The target was a CBS domain-containing protein from Anaerocolumna: MIKAFDIMNTKVLSIGPNASVEEAVKIFSQNKISGLPVVDDNNKLIGILTERDIVVFSSDLHVIPLISSSNWISPYTDVSKISSSKRGYDLISKTQVEKVMTKKLYDVTGDASWYEIVKIMKSGKINHIPVVDNERKLIGIITRTDMLNYMAEHGISE

The starting design was a minibinder of 66 residues: PPPLPPLSSPDPDVLYIQDVRDFLDALNEYGPNPEGVDDPAGYRAAVDRMMDRLLDRFYRILERQQ

Predicted starting complex, target first:
């Protein structure tokens, strides 16, 4: 049976809760990813930060999610409504990840079946599933792209 | 960037692995947020829709094999 251990990316990037949104967005851009597990100093999973979280947070503040130091602009931004506000930039860029991140987690252990992973992704519109060990330490991540990569490498069994 | 590759079959119960590979090749080359796109939000939505379609077809195949 295909399990989370078989699918997951073990070279998982993470970020601390006290890091800035600016730091997170640099990681997104440099690594072509759209989500980061948030871990404490003991590598315990405490949240996940996604591009969508930044957009939602910015919308609540009525600011455009543009991080000039990385040339990042959210792909969900309506460019016709962009205004140049330095104050909006600085507020978003310096905001701690902890204030923006999703704390309601849909994580699994390495033993989680492929079917369980699929069910989580379908039911919750979840694109990033952290994988943790028995101590809730981060050991991997599963994205929809990781599931597609697994299919492409191993095929669909006949 | 060029448009995302279409699926080879309109049948939701059919998944060709080459369609998955073609989609992944496009993502590896251009990413989900390519530069110079006239409609970045629209492109990202198209990427998300294609991921959902590919995974849904795979899920349907798995359900039949149980």
């Amino acid at each position: 049976m295909i399990k989370a251990f078989d699918i997951m990316n073990t070279k998982v990037l993470s970020i601390g809760p006290n890091a800035s949104v600016e730091e997170a967005v640099k990681i997104f851009s440099q690594n072509k990813i759209s989500g980061l597990p948030v871990v404490d100093d003991n590598n315990k999973l405490i949240g996940i930060l996604t591009e969508r979280d930044i957009v939602v947070f910015s919308s609540d503040l009525h600011v455009i999610p543009l991080i000039s130091s990385s040339n990042w602009i959210s792909p969900y931004t309506d460019v016709s409504k962009i205004s140049s506000s330095k104050r909006g930039y600085d507020l978003i860029s310096k905001t701690q990840v902890e204030k923006v991140m999703t704390k309601k987690l849909y994580d699994v252990t390495g033993d989680a079946s492929w079917y369980e992973i699929v069910k989580i992704m379908k039911s919750g519109k979840i694109n990033h599933i952290p994988v943790v060990d028995n101590e809730r330490k981060l050991i991997g991540i599963i994205t929809r792209t990781d599931m597609l990569n697994y299919m492409a490498e191993h095929g669909i069994s006949e | 960037p060029p448009p995302l590759p279409p699926l080879s079959s309109p049948d939701p119960d059919v998944l060709y692995i080459q369609d998955v590979r073609d989609f992944l090749d496009a993502l590896n080359e251009y990413g989900p947020n390519p530069e110079g796109v006239d409609d970045p939000a629209g492109y990202r939505a198209a990427v998300d829709r294609m991921m959902d379609r590919l995974l849904d077809r795979f899920y349907r195949i798995l359900e039949r094999q149980q």

The site lay mainly on two helical stretches of the target, W114 to K122 and R144 to A152, and on the loop at G155 to S157. It mixed hydrophobic side chains with lysine and arginine, and the binder faced it with two helices. Every structure and binding change here was computed, and none was measured. Each candidate carried edits to the template, meaning the best binder up to that point.

## Candidate 1

We begin with L to F at position 24, in the binder's first helix, where leucine rested against target L148 and N149. This was predicted to be strongly deleterious. No reliable bound structure emerged, so we can only infer that the rigid ring fitted poorly against the target helix.

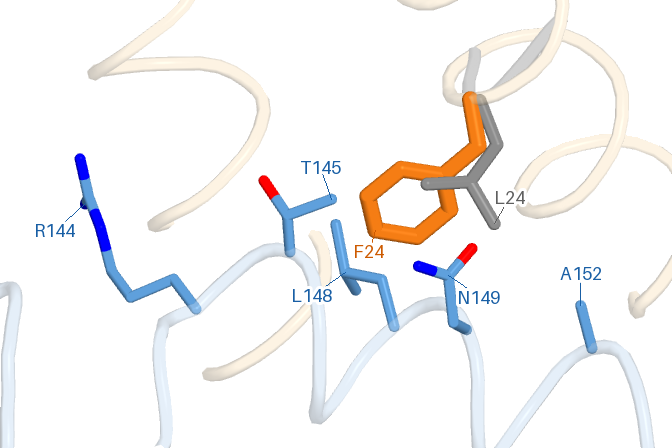
L to F at position 24, overlaid on the earlier pose near target L148 and N149, with the old side chain gray, the new one orange and target residues blue. Dashes in these pictures mark polar contacts in a single prediction; the text counts only contacts that most of the models share.

## Candidate 2

In the second helix, F to D at position 58 came with Y to W at position 59. The phenylalanine had touched target W114, M151 and I156, and the tyrosine V118 and K122. The result was a large predicted loss, with no dependable placement of the binder. Burying a charge among hydrophobic residues was a plausible cause, though the tryptophan may have contributed.

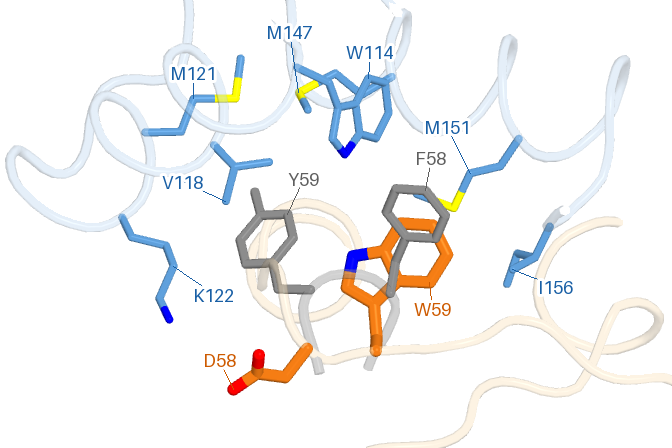
F to D at position 58 and Y to W at position 59, overlaid on the earlier pose near target W114, V118, K122 and M151.

## Candidate 3

Next came L to K at position 15, a loop residue touching target M151 and I156, and L to R at position 55, which lay against target R144 and L148. Together they were predicted to weaken binding greatly, and the complex was uncertain. Both put charge on hydrophobic contacts, and the arginine may also have repelled target R144.

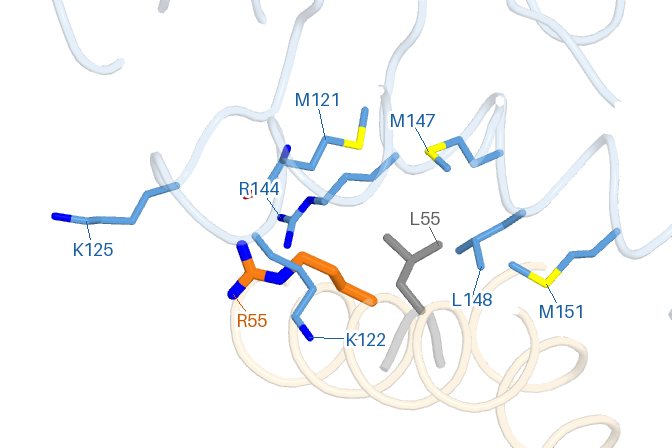
L to R at position 55, overlaid on the earlier pose near target K122, R144 and L148.

## Candidate 4

This candidate paired L to R at position 15, beside target M151 and I156, with M to K at position 51, where the second helix met target R144. It was computed to be highly unfavorable. Without a trustworthy structure, repulsion from R144 and lost hydrophobic packing both remained possible reasons.

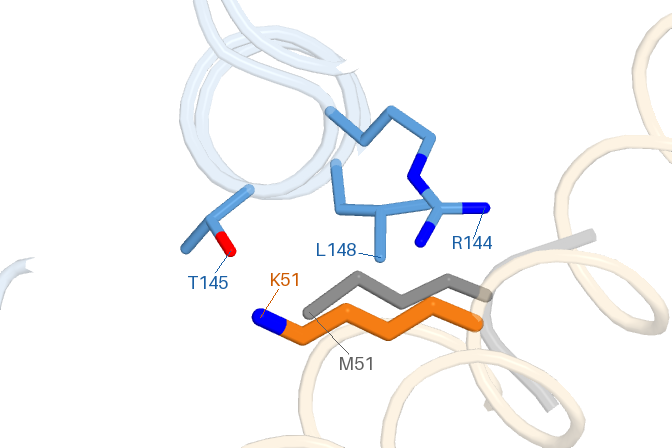
M to K at position 51, overlaid on the earlier pose near target R144, T145 and L148.

## Candidate 5

Now take D to T at position 56, where the second helix only grazed target K122. The edit was predicted to be harmful, and the binding mode became unclear. Perhaps the negative charge had complemented the lysine, or the branched threonine suited the helix less well.

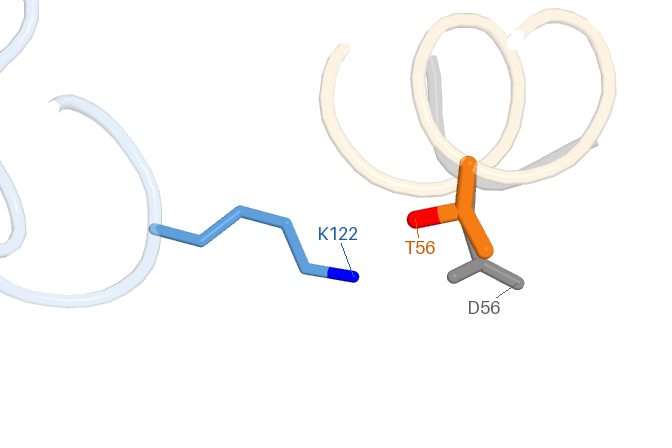
D to T at position 56, with target K122.

## Candidate 6

L to F at position 24 returned, at the contact with target L148 and N149, alongside P to R at position 40, which had brushed target P75. A large loss was predicted, again without a credible complex. The phenylalanine had done similar damage alone, so we learned little about the arginine.

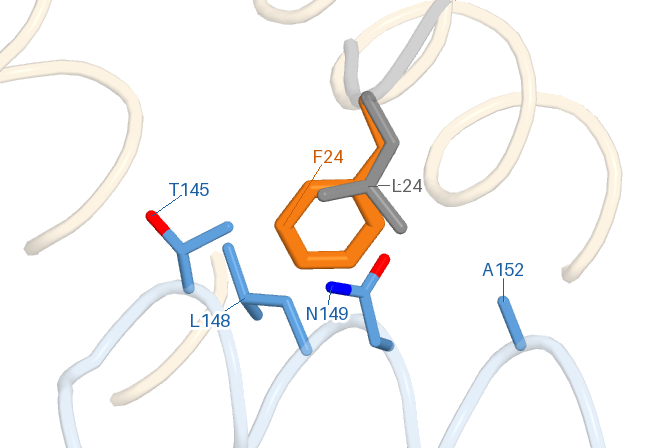
L to F at position 24, overlaid on the earlier pose near target L148, N149 and A152.

## Candidate 7

Here P to D at position 40, at the faint contact with target P75, joined Q to T at position 65, where glutamine hydrogen-bonded to the backbone of target S157. The pair was predicted to be deleterious and left the binder's placement in doubt. Threonine may have been too short for that bond, but the edits were not separated.

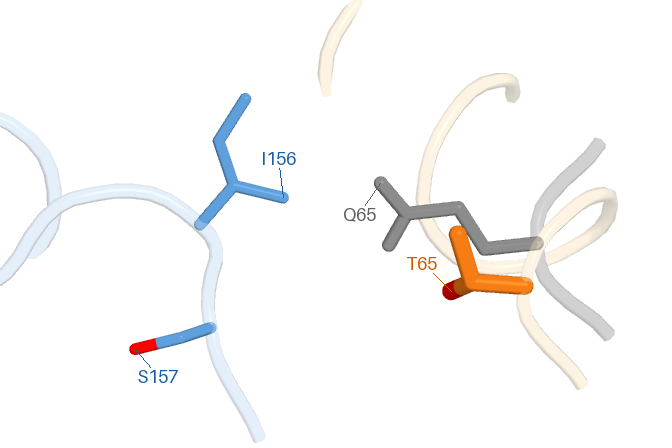
Q to T at position 65, with target I156 and S157.

## Candidate 8

The edits were L to Q at position 15, against target M151 and I156, and Y to F at position 59, against target V118 and K122. Binding was predicted to weaken, and no convincing complex was found. Either the added polarity in the loop or the missing hydroxyl could have been responsible.

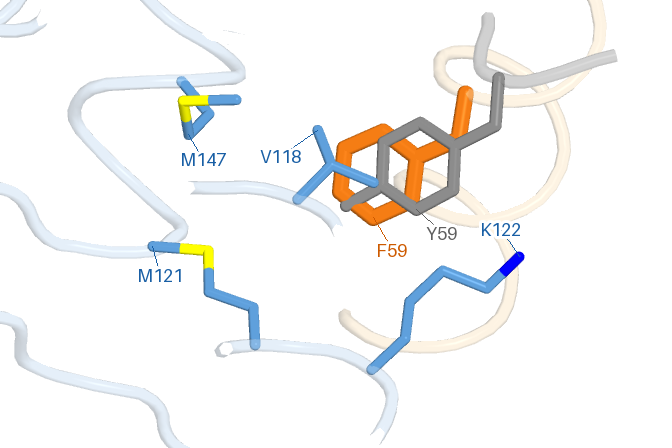
Y to F at position 59, with target V118, M121, K122 and M147.

## Candidate 9

P to Y at position 32, a loop site without persistent target contact, accompanied F to M at position 58, which faced target W114, M151 and I156. This brought a large predicted gain, and both edits entered the template.

The methionine kept those partners and added target V118 and M147, while the tyrosine made no lasting contact. Binder L55 also reached target V118, binder Y59 reached Y115, and binder L62 reached I156, which binder I17 left. A flexible side chain may have let the second helix settle more closely, although neither edit was tested alone.

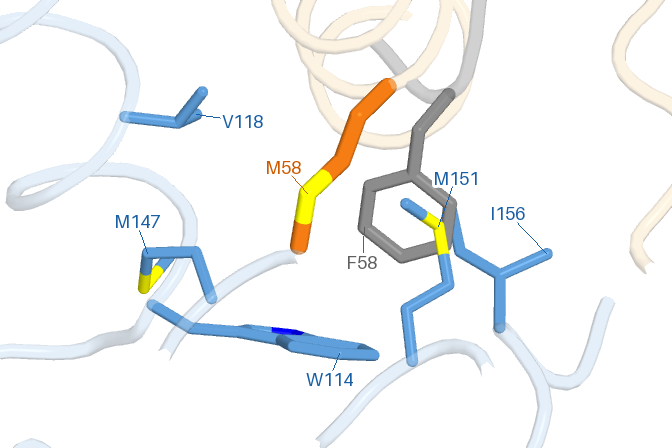
F to M at position 58, with target W114, V118, M147, M151 and I156.

## Candidate 10

Y to F at position 59 was then tried by itself, where tyrosine now lay against target Y115, V118, K119 and K122. It was computed to be unfavorable. Phenylalanine kept all those neighbors, so the contacts did not explain the loss.

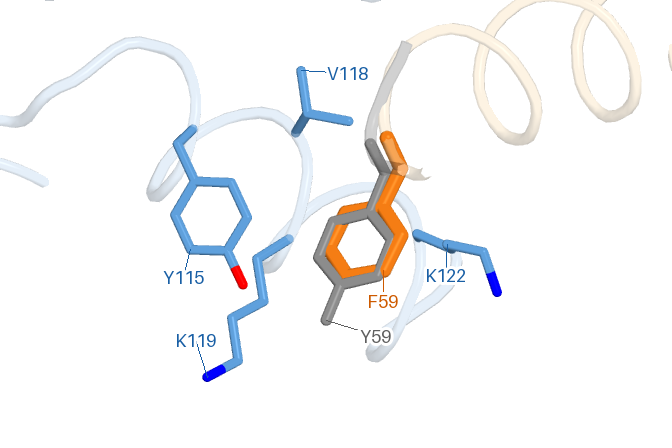
Y to F at position 59, with target Y115, V118, K119 and K122.

## Candidate 11

L to H at position 15, which touched target M151, came with R to K at position 44, which hydrogen-bonded to target Y76. The combination was predicted to be very harmful and gave no reliable bound arrangement. Histidine may have packed poorly, or the shorter lysine may have missed the hydrogen bond.

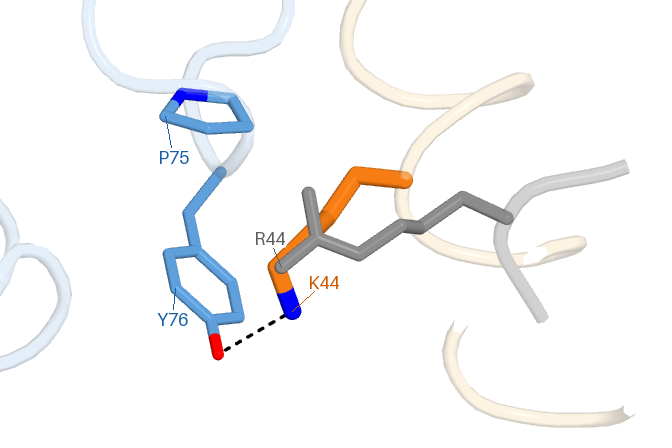
R to K at position 44, with target P75 and Y76.

## Candidate 12

In the second helix, D to V at position 52 was combined with L to Y at position 62. The aspartate had formed a salt bridge with target R144, and the leucine had touched target W114, Y115 and I156. Binding was predicted to weaken sharply.

Valine only skimmed the target, and the new tyrosine lost I156. Binder Y59 gained a hydrogen bond to target Y115, but binder L55, M58 and E63 lost packing. The missing charge pair, the bulky ring, or both may have unsettled the helix.

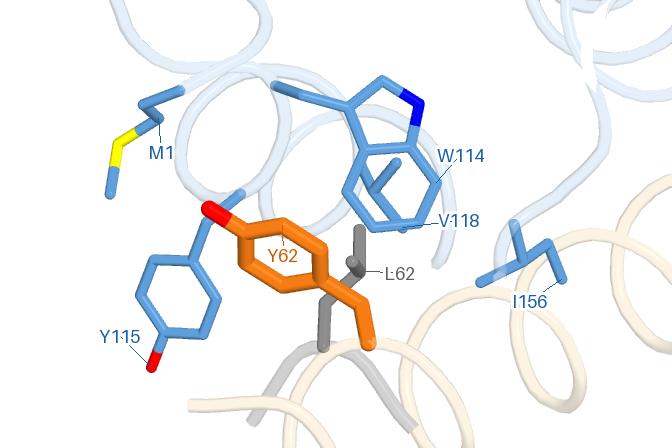
L to Y at position 62, with target W114, Y115, V118 and I156.

## Candidate 13

Consider M to Y at position 51, where methionine lay against target R144 and L148. This edit was predicted to be beneficial and joined the template.

Tyrosine preserved the packing and added a hydrogen bond to target T145, while the salt bridge with target R144 passed from binder D52 to D48. A ring tipped with a hydroxyl probably suited this partly polar surface.

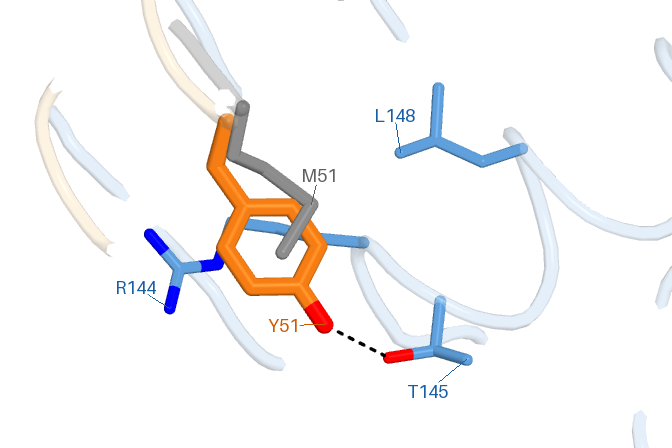
M to Y at position 51, with target R144, T145 and L148.

## Candidate 14

Y to W at position 59, among target Y115, V118, K119 and K122, was paired with Q to H at position 65, the hydrogen-bond partner of target S157. The outcome was computed to be strongly unfavorable.

Tryptophan kept the same neighbors, but histidine made no lasting contact. Binder R21 gained packing on target A152, while binder L55, D56 and L62 lost some of theirs. The larger ring may have displaced the helix, and the lost bond may also have mattered.

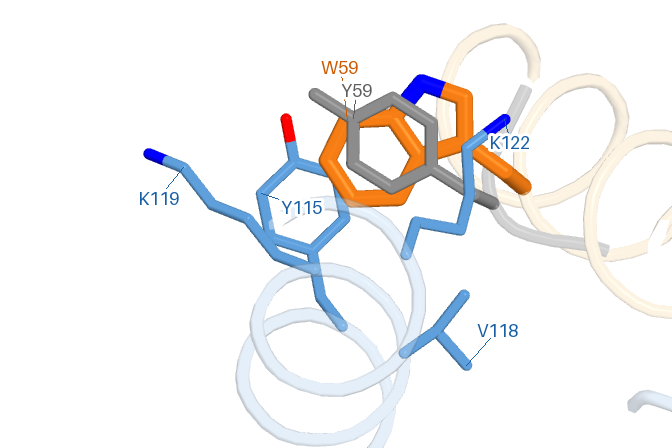
Y to W at position 59, with target Y115, V118, K119 and K122.

## Candidate 15

A to Y at position 26, a first-helix site without steady target contact, came with Y to F at position 59, against target Y115, V118, K119 and K122. The pair was predicted to strengthen binding, and both edits were carried forward.

Phenylalanine held the same contacts, the new tyrosine made no lasting ones, and binder M58 lost target V118, none of which explained the gain. Since phenylalanine alone had been a predicted loss, Y26 or the template's Y51 may have changed its context.

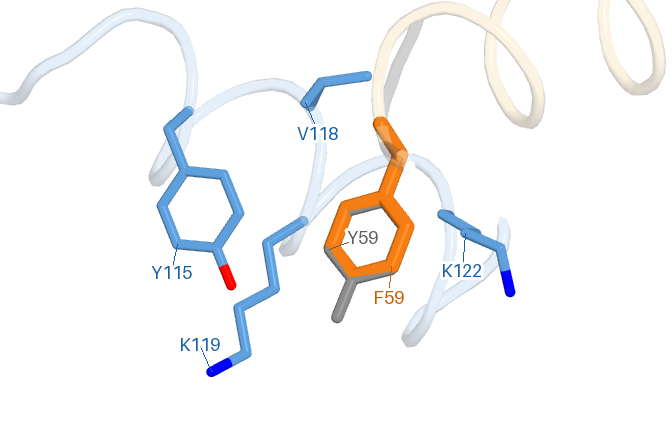
Y to F at position 59, with target Y115, V118, K119 and K122.

## Candidate 16

The edit was L to M at position 62, where leucine touched target W114, Y115 and I156. A large predicted loss followed. Methionine retained only W114, and binder L55 slipped off target V118. Leucine's compact, branched shape probably bridged these residues better.

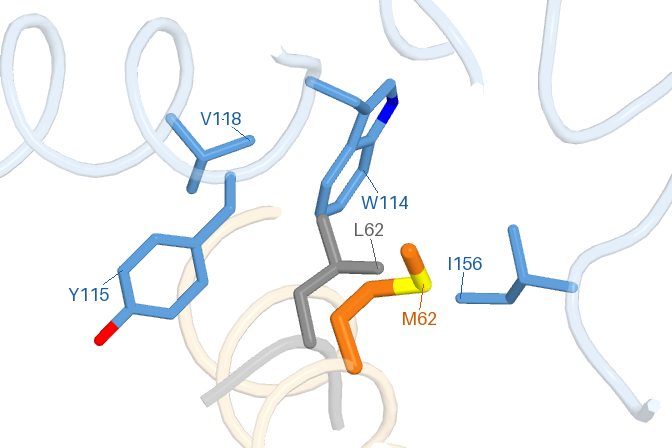
L to M at position 62, with target W114, Y115, V118 and I156.

## The design and its target

The best design overall was candidate 15: PPPLPPLSSPDPDVLYIQDVRDFLDYLNEYGYNPEGVDDPAGYRAAVDRMYDRLLDRMFRILERQQ

It carried Y26, Y32, Y51, M58 and F59, had a confidently modelled interface, and was predicted to bind far more strongly than the starting design.

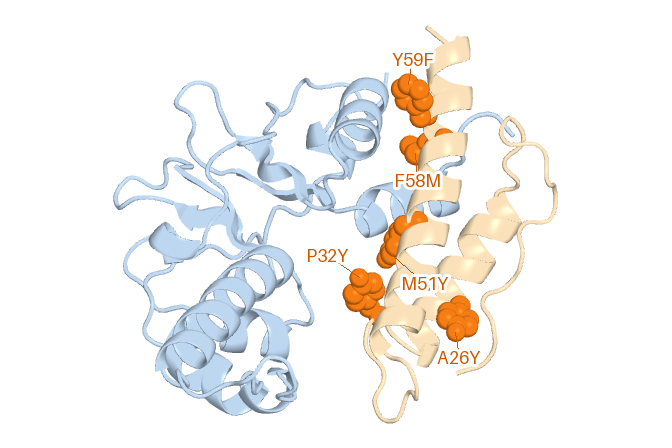
The whole final complex, with the target pale blue, the binder pale orange and side chains differing from the start as orange spheres.

So what did this target want? The predictions favored a hydrophobic core, with binder V20, F23, L24, L54 and L55 around target L148, and binder M58 and L62 between target W114 and I156. Shape mattered, since leucine was preferred to phenylalanine at 24 and to methionine at 62. Position 59 accommodated tyrosine or phenylalanine, depending on context. The support for M58, Y26 and Y32 came only from paired edits.

At the rim, the predictions favored tyrosine at 51, bonding to target T145, and acidic residues facing positive charges, with binder D48 at target R144 and binder D56 at target K122. With the caution due to paired edits, they argued against polar or charged residues at 15, 55 and 58, lysine at 51, larger rings at 59 and 62, and replacing glutamine at 65.